User: How can a nanobody grip a helical surface where a tryptophan and leucines sit among acidic side chains? The target is a Microvirga protein, possibly a single domain, annotated as a phosphopantetheine attachment site.

Target: MKSIFEANIARQVADLCKWISEDSITQIDANMSLTRDLGFDSMKLMQFFAGIEELYAGIALEEWFIAHSSGGRDTIGSVVRFVAGALPRAAAE

Starting nanobody: QLQLVESGGGLVQAGGSMRLSCAASRNIIFYIVGWHRQAPGKQRELVAKIKGRDTDYADSVKGRFTISRDNTKNTVYLQMNSLKVEDTAVYYCAATFPLRDEEYWGQGTQVTVSS

Backbone model:
Amino acid sequence: MKSIFEANIARQVADLCKWISEDSITQIDANMSLTRDLGFDSMKLMQFFAGIEELYAGIALEEWFIAHSSGGRDTIGSVVRFVAGALPRAAAE
Amino acid sequence: QLQLVESGGGLVQAGGSMRLSCAASRNIIFYIVGWHRQAPGKQRELVAKIKGRDTDYADSVKGRFTISRDNTKNTVYLQMNSLKVEDTAVYYCAATFPLRDEEYWGQGTQVTVSS
Repeated sequence: MKSIFEANIARQVADLCKWISEDSITQIDANMSLTRDLGFDSMKLMQFFAGIEELYAGIALEEWFIAHSSGGRDTIGSVVRFVAGALPRAAAE
Repeated sequence: QLQLVESGGGLVQAGGSMRLSCAASRNIIFYIVGWHRQAPGKQRELVAKIKGRDTDYADSVKGRFTISRDNTKNTVYLQMNSLKVEDTAVYYCAATFPLRDEEYWGQGTQVTVSS
């Protein structure tokens, strides 16, 4: 079952990416890599990590990035799955 | 939650200058920050806003007021020059977190321009 919970996370992650790129990115999908496809340098990656923590208090992406930092594996979908796995689900209360 | 504290208001003569500060309790780089004002008996109006480096102003203050931010101090400023009696109002700082549609307000600071 595709959860509304994950869809909301995906929308917020995409909006954060657009904010960081100053709206230069018009299309974002789950297979896009932050570094290879969105072109994030180290400064924009640090902004992205800070933005995720602002959106979701207590979620730090350091371990996710270590696991996904090469081979274009730092995708939007992998961030969404990581955040979804770390958050309590409202429907599961 | 984001806390905003305005300072710098007071009494000033027409033609004078004043700088307002809005100190935020944490980093504001993902926020749109603005100054609003409400004169007695009038509706609150947007005066100026800043998103990143982009600024926008009400027509009534263009060329006289300048909004700026210092992200290292988590502070937004409103420099008000060539003040007029009609600029008398309570000035409020507001910050919008558009990624979550959240809005935060300060308590306001009184600006009184005497002739």

Model: It has to cover nonpolar surface while leaving the nearby carboxylates with water or polar partners. All structures and outcomes here are computed, not measured. Numbering runs sequentially along each chain, without an antibody scheme, and every replacement is in the binder.

User: What does G52R do? Gly52 in CDR2 has no stable contact with the target.

Model: Predicted affinity rises, and this variant becomes the working design. Arg52 lies against the target's Trp19 and Glu22, hydrogen-bonds to the Trp19 backbone and forms a salt bridge with Asp23. A long cationic side chain probably suits this meeting of aromatic and acidic surface.

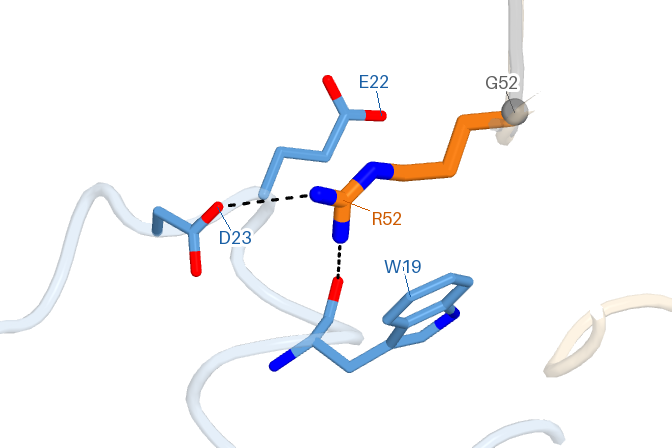
G52R near Trp19, Glu22 and Asp23, with the old residue gray, the new one orange and these target residues blue. Throughout, dashed lines are the polar contacts of just the one model drawn; the text counts only contacts that most of the models share.

User: Leu99 in CDR3 touches the target's Asp15, Leu16 and Leu55. How does L99G fare?

Model: Predicted affinity decreases, so leucine stays. Gly99 only grazes target Gln12 and Asp15, and the binder's Ile29 and Phe30 lose some packing. A new hydrogen bond from binder Arg100 to Gln12 apparently cannot make up for the lost nonpolar contact.

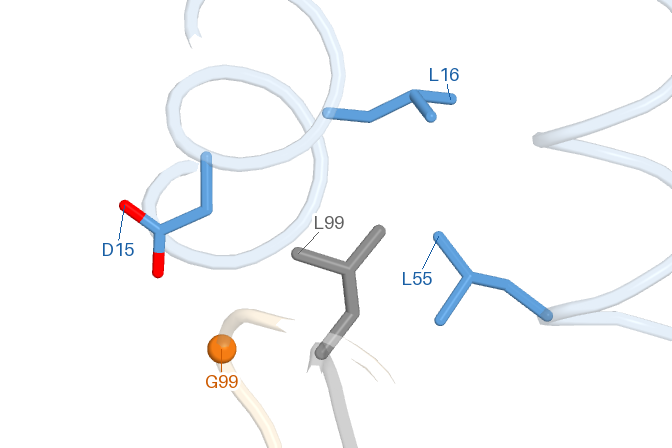
L99G with target Asp15, Leu16 and Leu55.

User: And R100I? Arg100 in CDR3 rests on target Leu55 and hydrogen-bonds to its backbone.

Model: This variant is expected to be a much weaker binder and is dropped. Ile100 scarcely reaches target Gln12 and Leu55. Its side chain cannot donate the hydrogen bond and is probably too short to pack well.

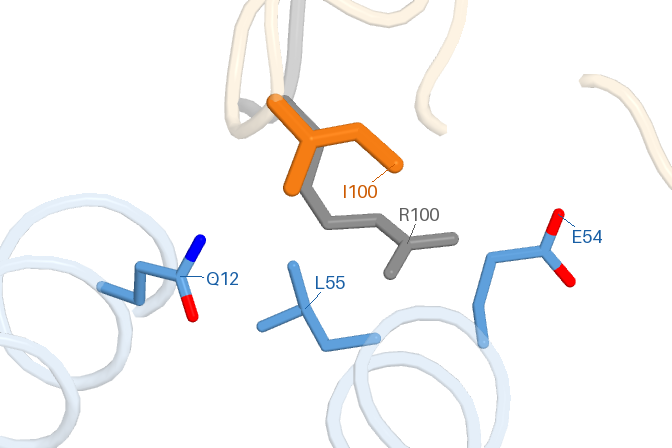
R100I with target Gln12, Glu54 and Leu55.

User: Lys51 in CDR2 leans on target Trp19. What happens with K51F?

Model: Predicted affinity falls sharply, and lysine remains. The variant cannot be placed reliably on the target, so contacts offer no explanation.

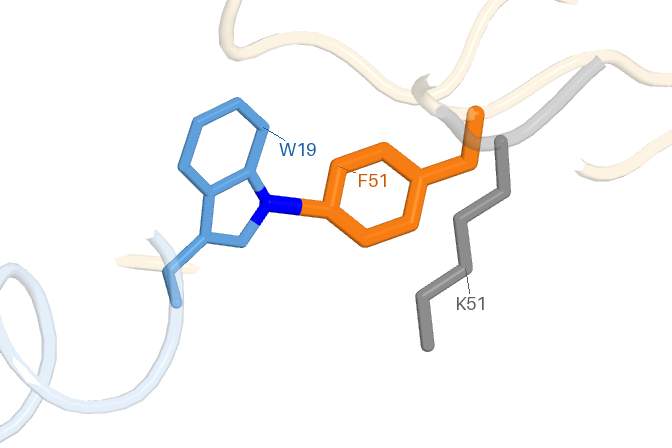
K51F beside target Trp19.

User: What about R100M, again replacing the arginine that holds target Leu55 by packing and a backbone hydrogen bond?

Model: It is inferior by the score, so Arg100 is kept. Met100 preserves the packing but lacks the hydrogen bond. The setback is smaller than with isoleucine, suggesting that both reach and a polar tip matter.

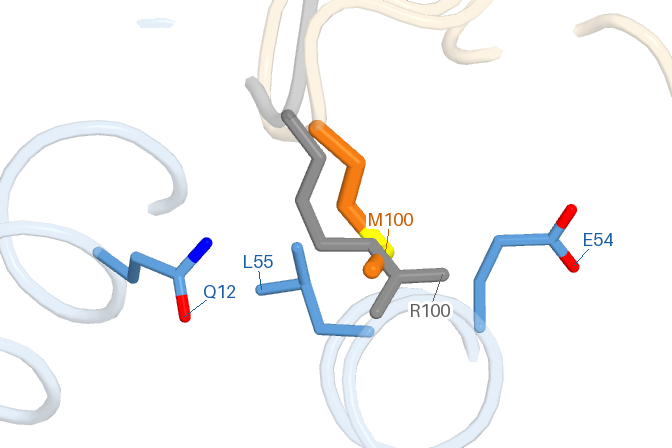
R100M with target Gln12, Glu54 and Leu55.

User: Arg26 in CDR1 lies against target Glu54 and forms a salt bridge with it. What does R26L do?

Model: Predicted affinity decreases greatly, and the replacement is discarded. Leu26 finds no lasting contact, which suggests that charge pairing ties this position to the target.

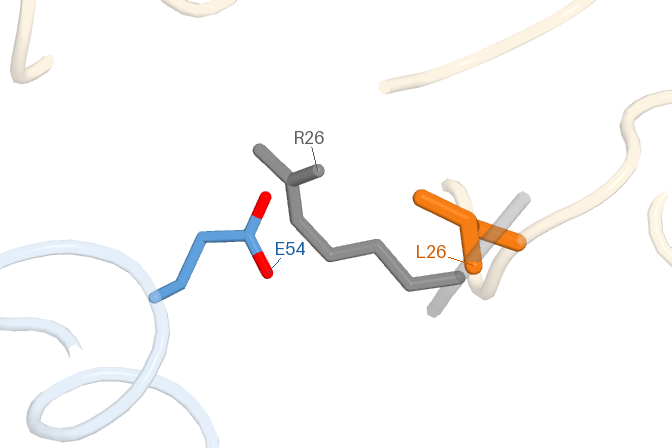
R26L near target Glu54.

User: Tyr31 in CDR1 also touches target Glu54 and hydrogen-bonds to it. How does Y31D compare?

Model: A weaker binder is expected, so tyrosine stays. Asp31 merely brushes target Trp19. Binder Asn27 gains a hydrogen bond to Glu54, while binder Ile29 loses contact with target Gln47. Aspartate is short and negative, probably a poor substitute for a donor facing a carboxylate.

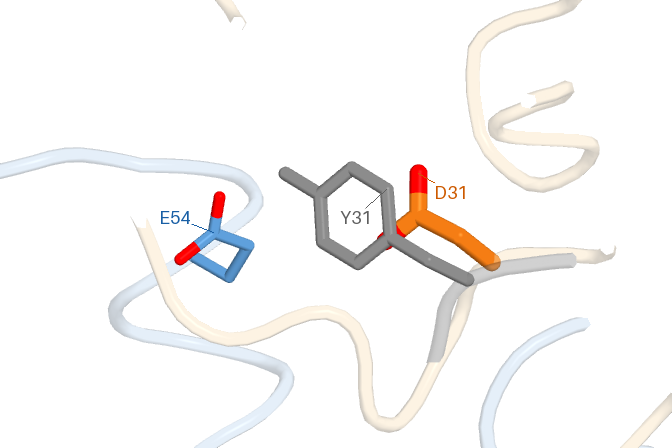
Y31D near target Glu54.

User: And R53Y, where Arg53 in CDR2 makes a salt bridge with target Glu22?

Model: Predicted affinity falls, leaving the working design unchanged. Tyr53 makes no persistent contact, and binder Ile29 again parts from target Gln47. Losing a positive charge beside this acidic loop is the likely cost.

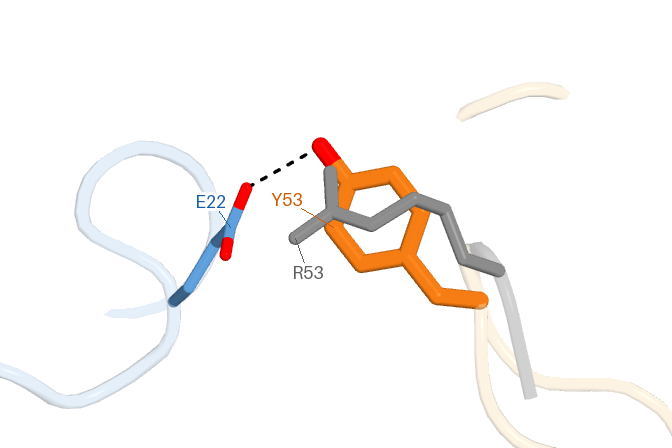
R53Y near target Glu22.

User: Pro98 in CDR3 sits against target Trp19. What happens with P98F?

Model: Predicted affinity increases, and the working design is now G52R+P98F. Phe98 covers target Asp15 and Leu16 as well as Trp19. Binder Leu99 trades target Leu16 for Gln12, and binder Phe30 leaves target Ala50. The larger ring plausibly buries more of the helix face than proline can.

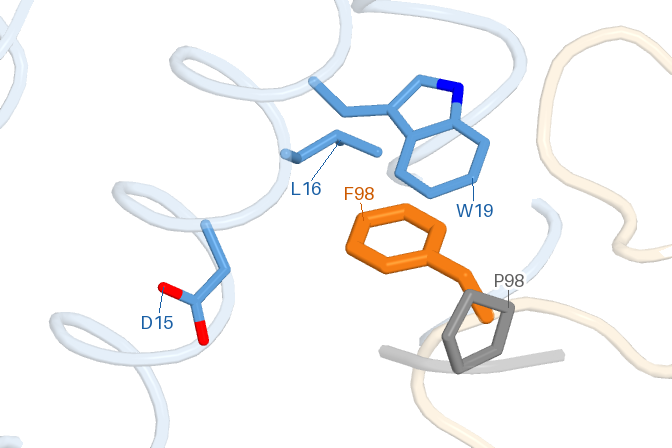
P98F with target Asp15, Leu16 and Trp19.

User: Leu99 now touches the target's Gln12, Asp15 and Leu55. What about L99W?

Model: That variant is far inferior by the score and is set aside. Trp99 retains only Leu55, and binder Phe30 loses target Ile20. The indole may be too bulky to sit where leucine does.

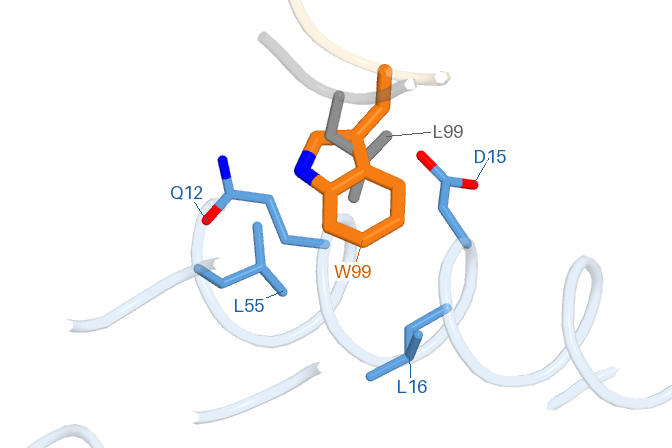
L99W with target Gln12, Asp15, Leu16 and Leu55.

User: How does Y31I fare, replacing the tyrosine that contacts and hydrogen-bonds to target Glu54?

Model: Predicted affinity falls steeply, so Tyr31 remains. Ile31 only skims target Trp19, while the binder's Phe30 and Phe97 lose target Ile20 and Leu55, respectively. Binder Ile32 gains contact with Trp19 and the CDR2 salt bridges rearrange, but this seemingly cannot offset the lost hydrogen bond and packing.

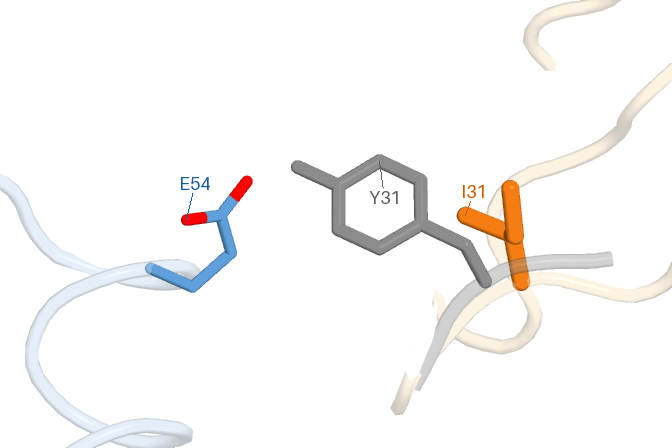
Y31I near target Glu54.

User: Phe98 spans the target's Asp15, Leu16 and Trp19. What does F98G do?

Model: The result is expected to be a far weaker binder, and phenylalanine is retained. Gly98 hardly meets Trp19, and binder Leu99 shifts from target Gln12 back to Leu16. Taken with proline, this suggests that the position rewards a broad nonpolar side chain.

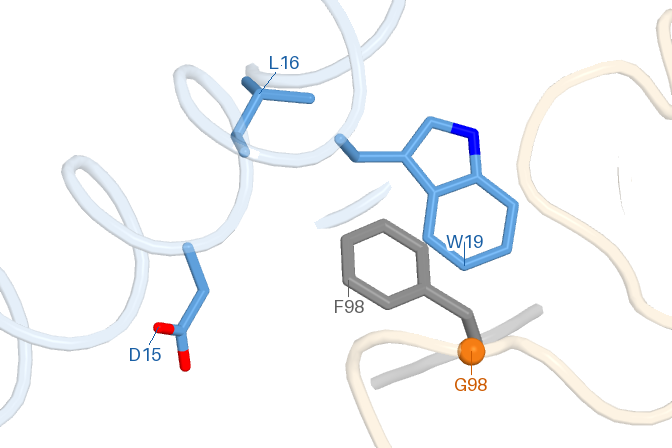
F98G with target Asp15, Leu16 and Trp19.

User: And R52W? Arg52 touches target Trp19 and Glu22, bonds to the Trp19 backbone and pairs with Asp23.

Model: Predicted affinity decreases, so arginine stays. Trp52 still lies against Trp19 and Glu22, and binder Ile32 gains contact with Trp19, but the hydrogen bond and salt bridge are gone. Arginine's advantage therefore seems to go beyond size.

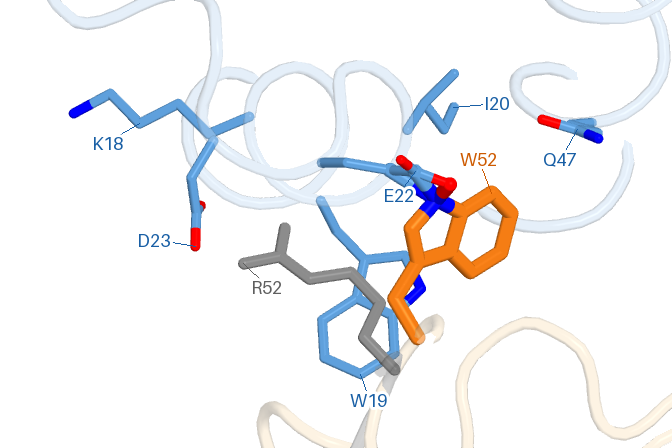
R52W with target Lys18, Trp19, Ile20, Glu22, Asp23 and Gln47.

User: What about Y31L, at the tyrosine hydrogen-bonded to target Glu54?

Model: By the score it is far inferior, and it is not carried forward. Leu31 makes only glancing contact with target Trp19. Binder Phe30 exchanges target Ile20 for Ala50 and Glu54, and binder Phe97 loses target Leu55. Aspartate, isoleucine and leucine all forfeit this position's hold on Glu54, pointing to a need for tyrosine's reach and hydroxyl.

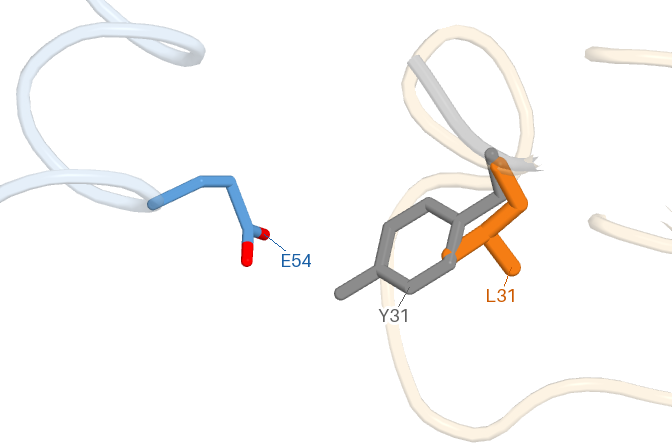
Y31L near target Glu54.

User: How does L99G fare with Phe98 present, when Leu99 contacts target Gln12, Asp15 and Leu55?

Model: Predicted affinity falls a long way, and leucine is kept. Gly99 has no stable contact, although the binder's Phe30 and Ile32 pick up target Ala50 and Trp19, respectively. The neighboring ring apparently cannot stand in for leucine.

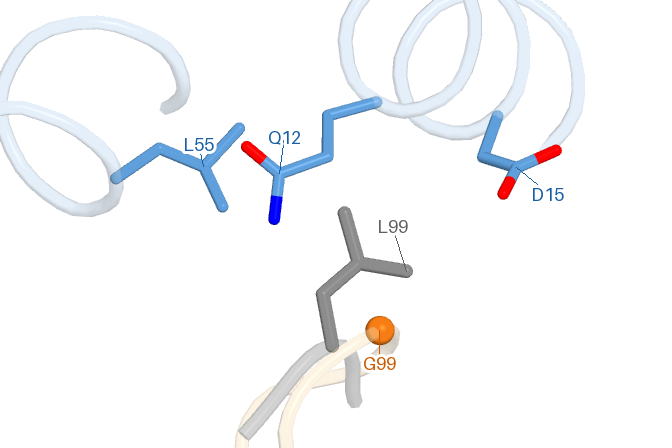
L99G with target Gln12, Asp15 and Leu55.

User: Phe30 in CDR1 nestles among the target's Leu16, Trp19, Ile20, Gln47 and Gly51. What does F30M do?

Model: It is expected to be a weaker binder, so Phe30 stays. Met30 keeps Trp19, Gln47 and Gly51 but misses Leu16 and Ile20. Binder Ile29 also loses its backbone hydrogen bond to Trp19 and its contact with Gln47. A flexible chain probably fills this space less well than a ring.

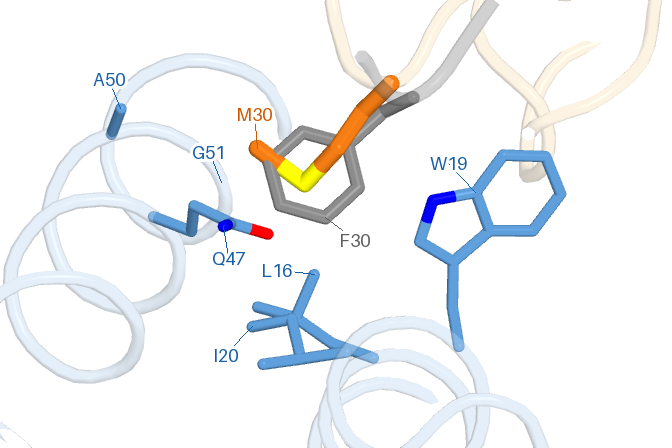
F30M with target Leu16, Trp19, Ile20, Gln47, Ala50 and Gly51.

User: Which design comes out best overall?

Model: G52R+P98F does, with a confidently modelled interface and predicted affinity far above that of the start.

Final nanobody: QLQLVESGGGLVQAGGSMRLSCAASRNIIFYIVGWHRQAPGKQRELVAKIKRRDTDYADSVKGRFTISRDNTKNTVYLQMNSLKVEDTAVYYCAATFFLRDEEYWGQGTQVTVSS

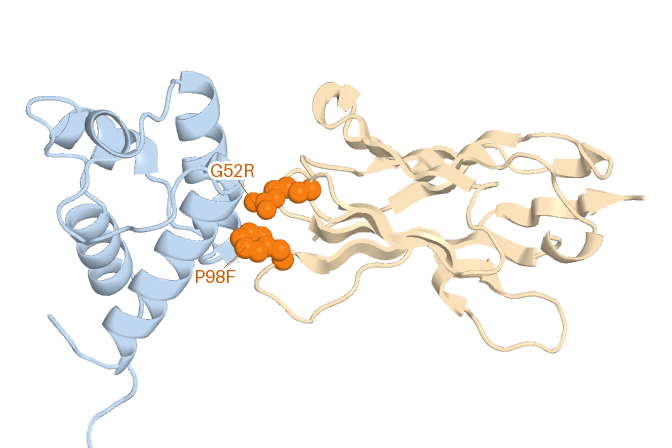
The whole final complex, with the target pale blue, the binder pale orange and the G52R+P98F side chains as orange spheres.

User: What does this target want from a binder?

Model: The predictions favor aromatic rings at binder positions 30 and 98, covering target Leu16 and Trp19, with a medium-sized leucine at 99 reaching target Leu55. Around that center they favor long hydrogen-bond donors on the binder: Arg52 and Arg53 toward the target's Glu22 and Asp23 loop, Arg26 and Tyr31 toward its Glu54, and Arg100 toward its Leu55 backbone. The binder's Ile29 and Phe97 also make contact, but no variant tests them.

They disfavor swapping those donors for nonpolar side chains, or putting aspartate at 31, tyrosine at 53, methionine at 30 or glycine at 98 or 99. Extra bulk is favored only where it seems to fit: phenylalanine raises predicted affinity at 98, whereas phenylalanine in place of Lys51 or tryptophan at 99 lowers it sharply.